Interviewer: The target is a HIT family hydrolase from Cyanobacteriota: MELKQPIYRGGNQFIAKPNEVKTDPKTDFVKPTNGISVHLDPNKVRRFGGAYKIIYLPDTLKIIQRGRDLQHYEIVPRAANLLTFRQFNEELRKIQVIEEE

The starting antibody Fv, numbered sequentially along each chain, is: VH: QVQLQESGPGLVKPSQTLSLTCSFSGFSLTDDTFAVGWIRQPSGKGLEWLAYINWEDVKNYNPSLKSRLTISKDTSKNQVSLKITSVTAADTAVYFCARVYFLSFDYWGQGTLVTVSS VL: DIQMTQSTSSLSASVGDRVTITCRASQRISKNLAWYQQKPGKAVKLLIYYASRLESGVPSRFSGSGSGTDYTLTISSLQQEDFATYFCQQSRDTPWTFGQGTKLEIK

Here is the predicted structure of the unmutated complex.
């Protein structure tokens, strides 16, 4: 997936906690509406253990804008009914980054 | 192909409400990363951002006009609407809608002229 | 609010010229800047995003540069179809704001 501009995770840990996602209780599929946070401004996330620029994102994932902060984005499954919570975390671990100083 | 088109009343009397509709194709505001914004341009003047609405119905307004602006969407019809209450001659402008992607307006409509006159 | 200033409102040039249009922000915007082209009767066109990245389908004679508060749009060899008005826009903070525009005219 080609990113239009740099985007950063706070800390080098790409793991979703249960409270960061919404799942269908019947199927355990993660809804493509909530995921793990990333931000366009590395200074907004550096306090969480460093700013890590995403350089590779699996095609099973996408980045969506959420909330009132227009620079706040979240990594979510590319589609509904695609990834269970476990599978979502497996795809998150494939993300490649470099630390932004 | 991404296309957006504005429609509006052409002429509005002072103190009335201006209603605009943006109809678009080639993308959707369902679970997508896109949003739609409104921009206006008075004759011979610069561009002024008015409002933004995203896929989850989160709205952002230019604070200078916020009390008079309402943005809404109908995702099933691929439409976004803007209302401006209590219009004056200062609201005479060409009104554009545009798709927002990663903080840029990557596709624009051709604009619709709205004149506020008695 | 972040003010965007395009100090030149009008610029005359000939086909084949190298043209540079400038834009200054009232505070640092961290490359959150786009350039647009406006022609009468046509939809506004995005040229450059993130200060220097070329939008798909835009001719390579267009380029952008800058950081901090000072940004430029360059047309390396002006073509007949490039006579238009050019706007910069910052996306660092809301309200998103535009420069006043620079009209590029035939000399």

Designer: None of these binders has been made or tested, so every structure and binding effect is a prediction.

Interviewer: Following heavy-chain V36L and Y52R, how does the binder compare with the starting design?

Designer: It is predicted to bind better, and both edits are kept. In CDR-H2, arginine hydrogen-bonds to target Q65 and lies against L70, as tyrosine does. Heavy-chain N60 gains a hydrogen bond to the target's R68 backbone, and light-chain T94 meets target L70 as heavy-chain L103 leaves it. Position 36, in CDR-H1, has no steady contact either way. This step cannot divide the credit between the edits.

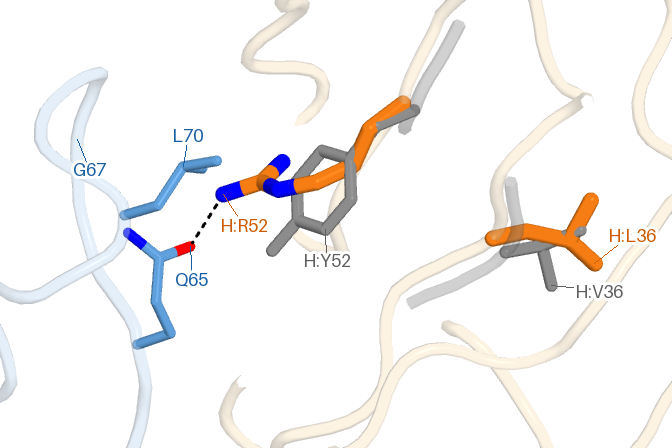
Heavy-chain Y52R and V36L, with old side chains gray, new ones orange, and target Q65, G67 and L70 blue. Each close-up shows one of several predicted models, with close polar atoms joined by dashes; the text counts only contacts that most of the models share.

Interviewer: Does heavy-chain F34V push affinity up or down from the best design so far?

Designer: Neither direction, the prediction suggests, so F34 stays. Neither side chain at this CDR-H1 position steadily touches the target. Heavy-chain D32 gains a backbone hydrogen bond with target Q65, while heavy-chain N60 slips off target L70.

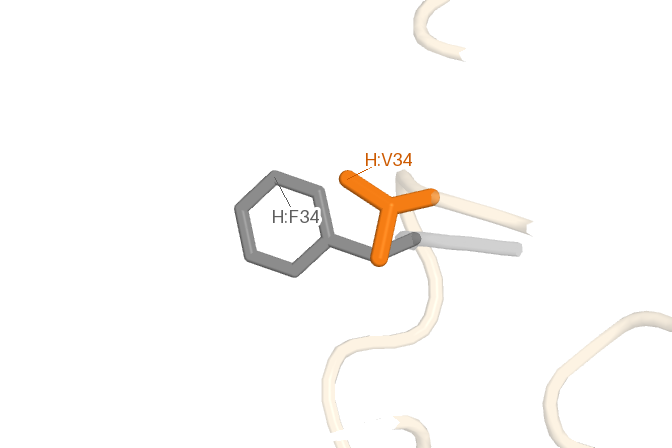
Heavy-chain F34V, with no target residue near enough to draw.

Interviewer: Tell me if light-chain R53N compromises binding.

Designer: No, predicted binding is intact, though without a gain R53 stays. Both residues hydrogen-bond from CDR-L2 to the backbone of target K4, an interaction that needs no positive charge.

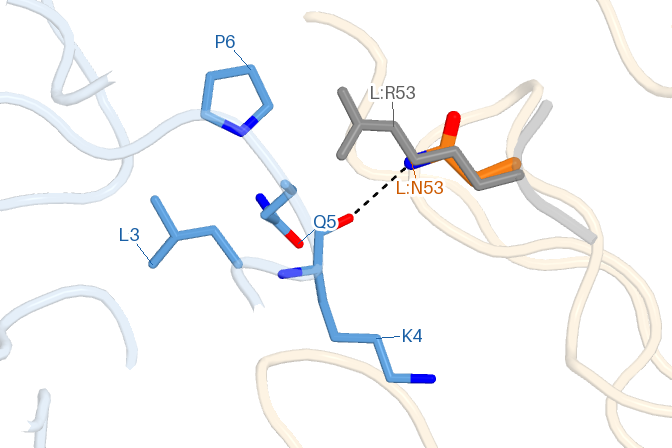
Light-chain R53N beside target L3, K4, Q5 and P6.

Interviewer: How does the binder compare after light-chain R92K?

Designer: It is expected to bind comparably, and the edit is set aside. Lysine preserves this CDR-L3 position's salt bridge to target D41 and avoids arginine's close approach to the positive target K44. The light-chain S91 backbone also gains a hydrogen bond to target Q71. Apparently these changes are too little to matter.

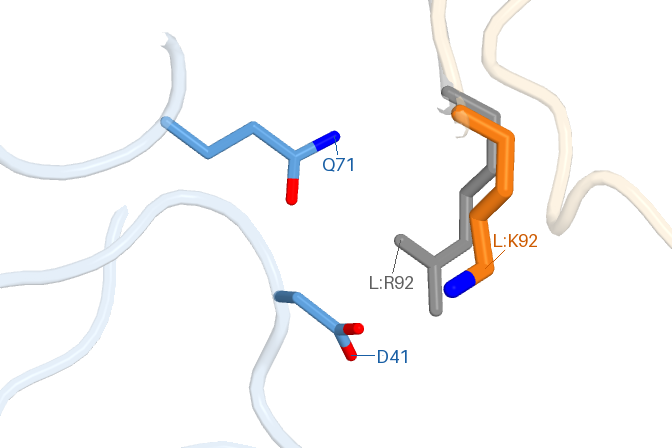
Light-chain R92K beside target D41 and Q71.

Interviewer: Which way does light-chain R92Q move affinity?

Designer: Up, by prediction, making this the best design so far. Glutamine trades the salt bridge for a hydrogen bond to target D41 and brings no charge near K44. Its backbone bonds to target Q71, and light-chain N32 gains a hydrogen bond to target Q5. Since lysine brings no gain, I infer that a neutral polar residue suits this patch of mixed charges.

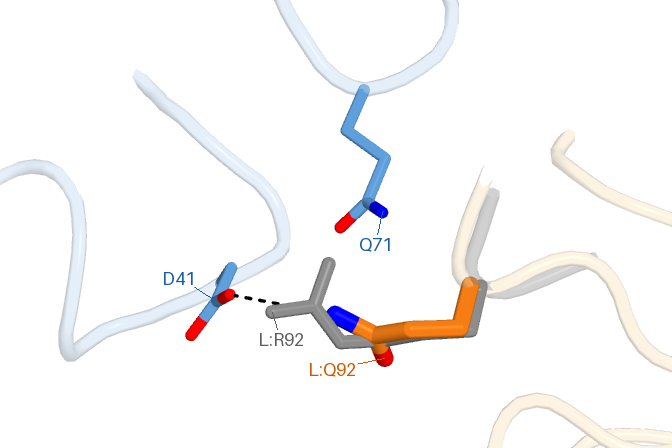
Light-chain R92Q with target D41 and Q71.

Interviewer: Do heavy-chain L103G and light-chain Y50M together compromise binding?

Designer: Yes, predicted binding is severely compromised, and both are dropped. Leucine in CDR-H3 rests against target L40 and Q71, whereas glycine only grazes Y73. In CDR-L2, methionine keeps tyrosine's contact with target P6 but loses Q5. Heavy-chain F102 also shifts from target K4 to Y73. Lost packing probably outweighs new hydrogen bonds from heavy-chain D32 and R52 to the target backbone, but either edit could be responsible.

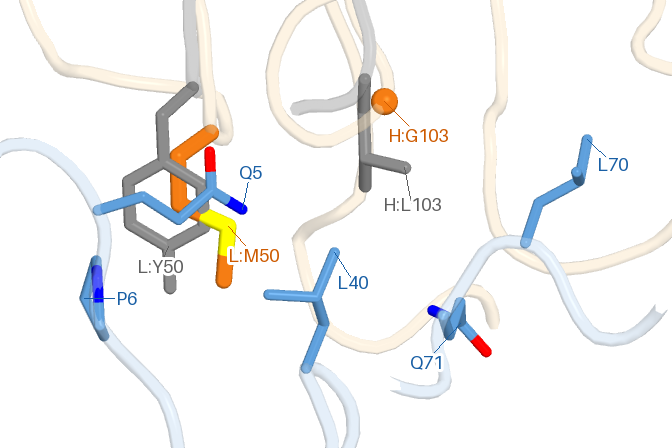
Heavy-chain L103G and light-chain Y50M among target Q5, P6, L40, L70 and Q71.

Interviewer: Following heavy-chain W55H, how does the binder compare with the best design so far?

Designer: It binds comparably in the prediction, and W55 stays. This CDR-H2 tryptophan covers target T33, I64 and R66 and hydrogen-bonds to the Q65 backbone. Histidine merely brushes Q65, while heavy-chain F102 picks up target Y73. The contacts don't explain why losing so much costs so little.

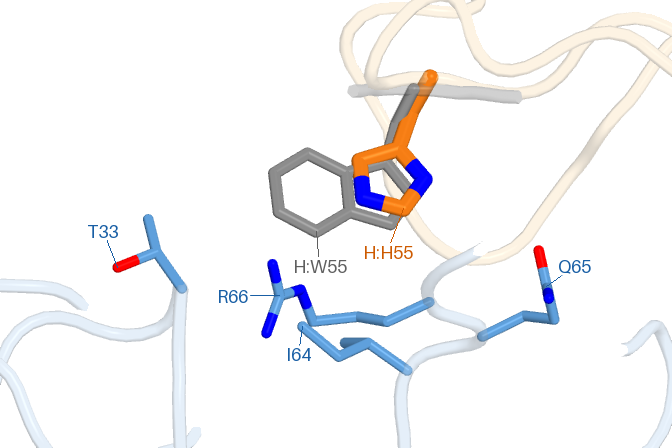
Heavy-chain W55H near target T33, I64, Q65 and R66.

Interviewer: Do light-chain Y50N and E55D push affinity up or down?

Designer: Far down, as computed, so neither CDR-L2 edit is kept. Aspartate retains the salt bridge to target K4. Asparagine touches target P6 but loses Q5, as does light-chain N32. Heavy-chain F102 again leaves target K4 for Y73, and new contacts from light-chain Y49 to target K4 and light-chain R53 to target P6 don't compensate. Both steps replacing Y50 fare badly, suggesting its broad ring matters, though neither isolates it.

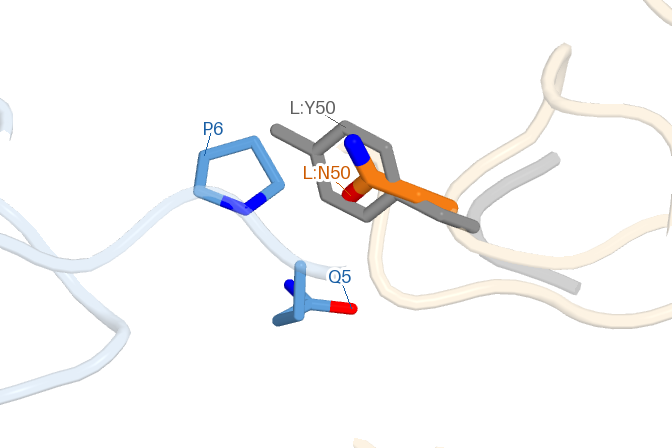
Light-chain Y50N beside target Q5 and P6.

Interviewer: Tell me if heavy-chain N54Q compromises binding.

Designer: Yes, modelled binding weakens, so N54 stays. Asparagine in CDR-H2 hydrogen-bonds to target Q65; glutamine does too, and adds a bond to that residue's backbone. The contacts don't account for the loss, though a longer, more flexible side chain may cost more to hold in place.

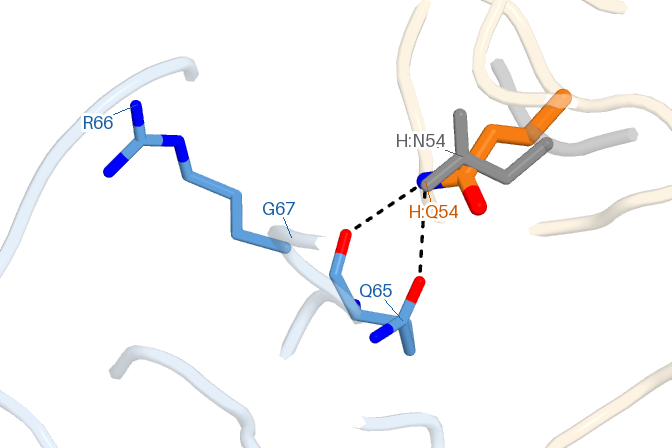
Heavy-chain N54Q near target Q65, R66 and G67.

Interviewer: With light-chain R53K and Q92R, how does the binder compare?

Designer: It is predicted to bind worse, and both are discarded. Lysine leans on target K4 without arginine's hydrogen bond to its backbone. At 92, arginine restores the salt bridge to target D41 and keeps the backbone bond to Q71. That reverses an earlier gain, making Q92R the likelier cause: a salt bridge need not beat a neutral hydrogen bond.

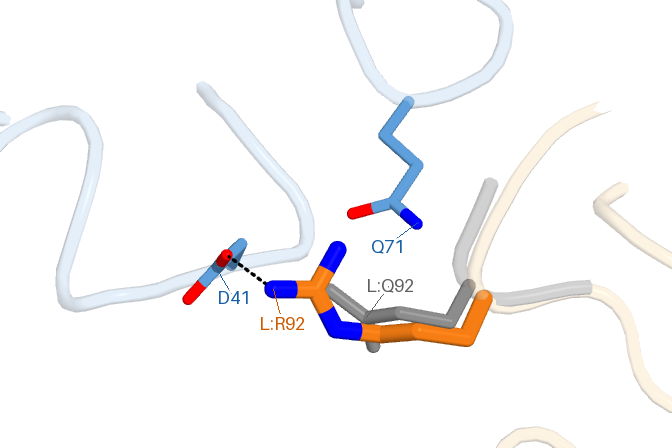
Light-chain Q92R beside target D41 and Q71.

Interviewer: Does heavy-chain Y101F raise or lower affinity?

Designer: Neither, it seems from the prediction, and Y101 remains. Both rings lie against target K4 from CDR-H3, so the tyrosine hydroxyl appears dispensable.

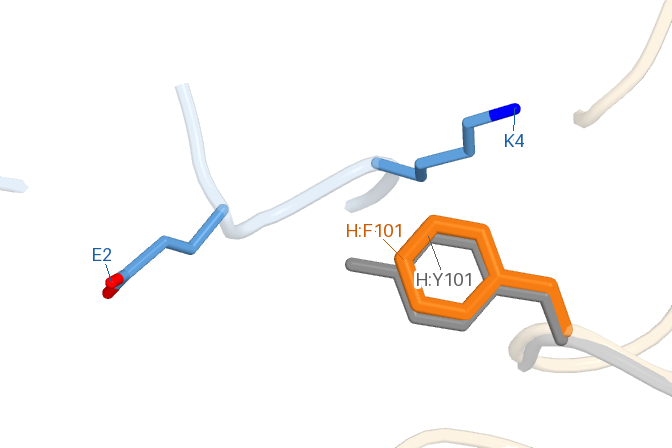
Heavy-chain Y101F near target E2 and K4.

Interviewer: Does heavy-chain D31P compromise binding?

Designer: It doesn't; it strengthens predicted binding and gives the best design so far. Either residue hydrogen-bonds through its backbone to target K62, so the changes lie elsewhere. Heavy-chain D32 pairs its backbone with that of target Q65, heavy-chain T33 settles against target Y73, and the heavy-chain K59 backbone bonds to target R68, although heavy-chain F102 loses target Q5. Proline restricts backbone motion and may hold CDR-H1 in a shape that fits the target's strand.

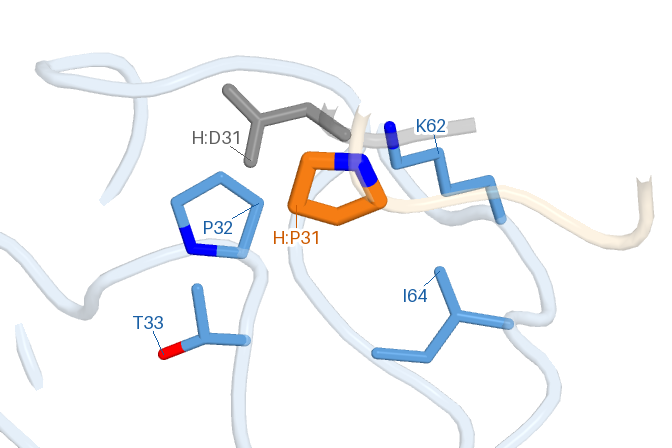
Heavy-chain D31P near target P32, T33, K62 and I64.

Interviewer: Following heavy-chain P31T, how does the binder compare?

Designer: It is expected to bind worse, so P31 stays. Threonine loses the backbone bond to target K62 and finds no lasting contact, consistent with proline positioning the loop.

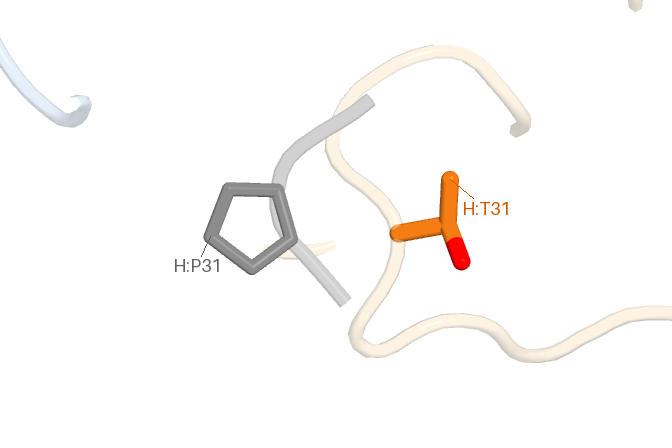
Heavy-chain P31T, with the old binder laid onto the new pose and no target residue close enough to draw.

Interviewer: What is your opinion of heavy-chain D32Y: affinity up or down?

Designer: Computed affinity stays about level, and D32 is retained. Tyrosine adds packing against target M1, to no evident benefit. The hydrogen bond between this CDR-H1 position and target Q65 joins their backbones, so it can survive a very different side chain.

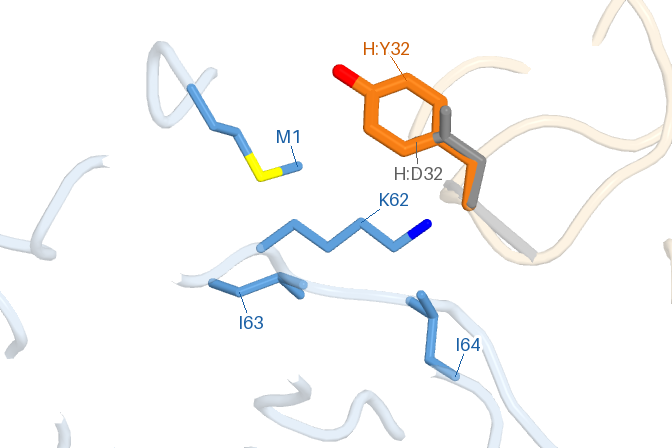
Heavy-chain D32Y near target M1, K62, I63 and I64.

Interviewer: Tell me if heavy-chain P31D with R52Y compromises binding.

Designer: Yes, the predicted loss is large, and neither reversion is kept. Position 31 lets go of target K62, and tyrosine at 52 keeps target L70 but loses the Q65 hydrogen bond. Heavy-chain T33 also leaves target Y73. Heavy-chain D32 gains a salt bridge to target K62 and contact with I64, and heavy-chain L103 regains target L70, without making up the difference. The earlier D31P result suggests that losing proline explains at least part.

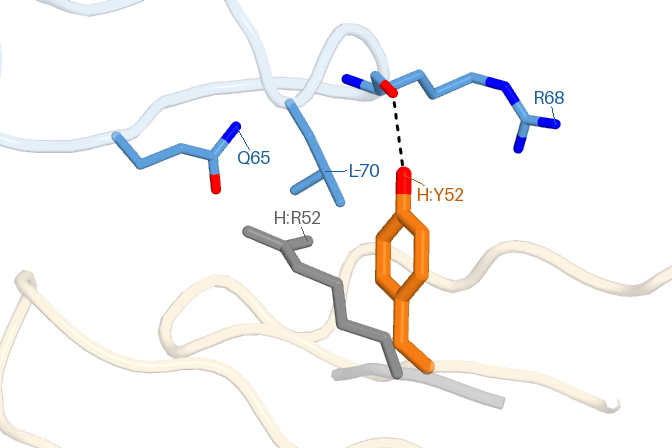
Heavy-chain R52Y beside target Q65, R68 and L70.

Interviewer: How does the binder compare with light-chain R53K alone?

Designer: It is modelled to bind comparably, and R53 stays. Lysine gives up the hydrogen bond to the target's K4 backbone and only skims K4 and Q5. That bond therefore seems optional, which further implicates Q92R in the earlier paired loss.

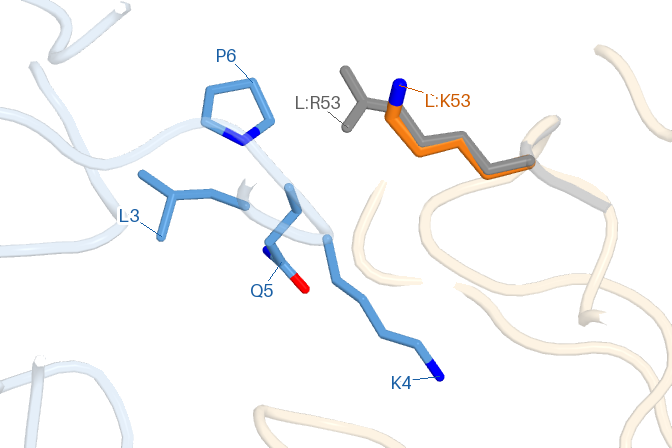
Light-chain R53K beside target L3, K4, Q5 and P6.

Interviewer: Does heavy-chain R52F push affinity up or down?

Designer: Down, in the prediction, so R52 stays. Phenylalanine still rests on target L70 but cannot hydrogen-bond to Q65, and heavy-chain N60 and light-chain T94 both lose target L70. Arginine probably suits the site by combining a long stem for packing with a polar tip.

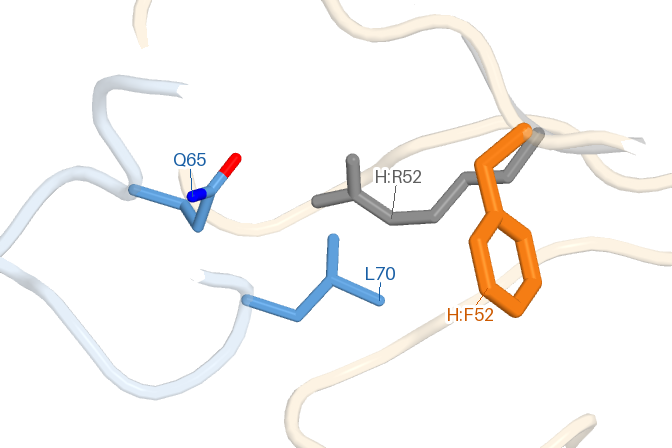
Heavy-chain R52F with target Q65 and L70.

Interviewer: Does light-chain E55W compromise binding?

Designer: Yes, predicted binding suffers, and E55 is retained. Glutamate forms a salt bridge with target K4, while tryptophan makes no steady contact. Bulk appears to be no substitute for the complementary charge.

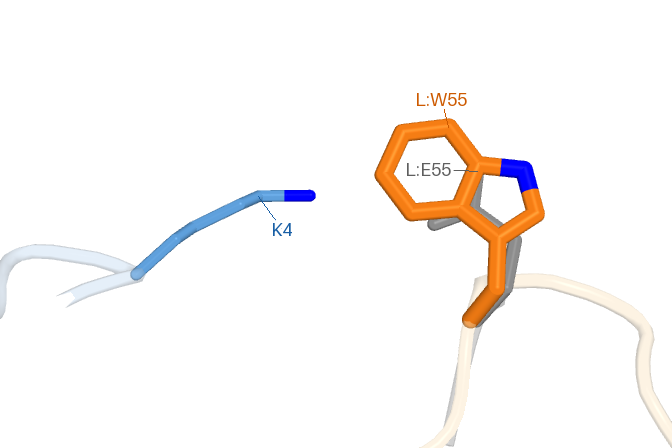
Light-chain E55W near target K4.

Interviewer: Which design is best overall?

Designer: The one carrying heavy-chain D31P, V36L and Y52R with light-chain R92Q. It is predicted to bind far better than the start, with a confidently modelled interface. Its sequence is: VH: QVQLQESGPGLVKPSQTLSLTCSFSGFSLTPDTFALGWIRQPSGKGLEWLARINWEDVKNYNPSLKSRLTISKDTSKNQVSLKITSVTAADTAVYFCARVYFLSFDYWGQGTLVTVSS VL: DIQMTQSTSSLSASVGDRVTITCRASQRISKNLAWYQQKPGKAVKLLIYYASRLESGVPSRFSGSGSGTDYTLTISSLQQEDFATYFCQQSQDTPWTFGQGTKLEIK

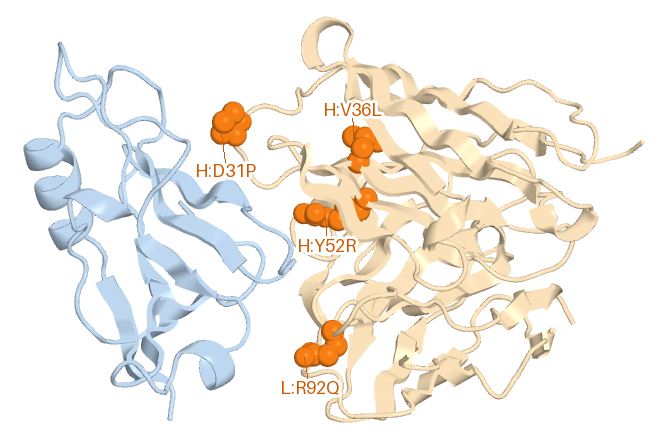
The final complex, with the target pale blue, the binder pale orange and side chains that differ from the start as orange spheres.

Interviewer: So what does this target want from a binder?

Designer: Along target K62 to L70, the predictions favor heavy-chain proline at 31, probably for loop shape, arginine at 52 to reach both Q65 and L70, and the short amide of N54 at Q65. Heavy-chain E56 pairs with target R66 and light-chain W96 touches target L70, though no step probes either.

Around target K4 to P6, they favor an acidic residue at light-chain 55 and accept either tyrosine or phenylalanine at heavy-chain 101. The ring of light-chain Y50 looks worth keeping, as does the hydrophobic heavy-chain L103 against target L40, although that evidence comes from paired edits. Near target D41 and Q71, they favor neutral glutamine at light-chain 92, even though its bond to D41 is absent from the final model.

Heavy-chain 32, 34 and 55 and light-chain 53 tolerate the substitutions tried. The predictions argue against replacing heavy-chain P31, lengthening heavy-chain N54, putting a purely hydrophobic ring at heavy-chain 52, restoring arginine at light-chain 92, or trading the charge of light-chain E55 for bulk.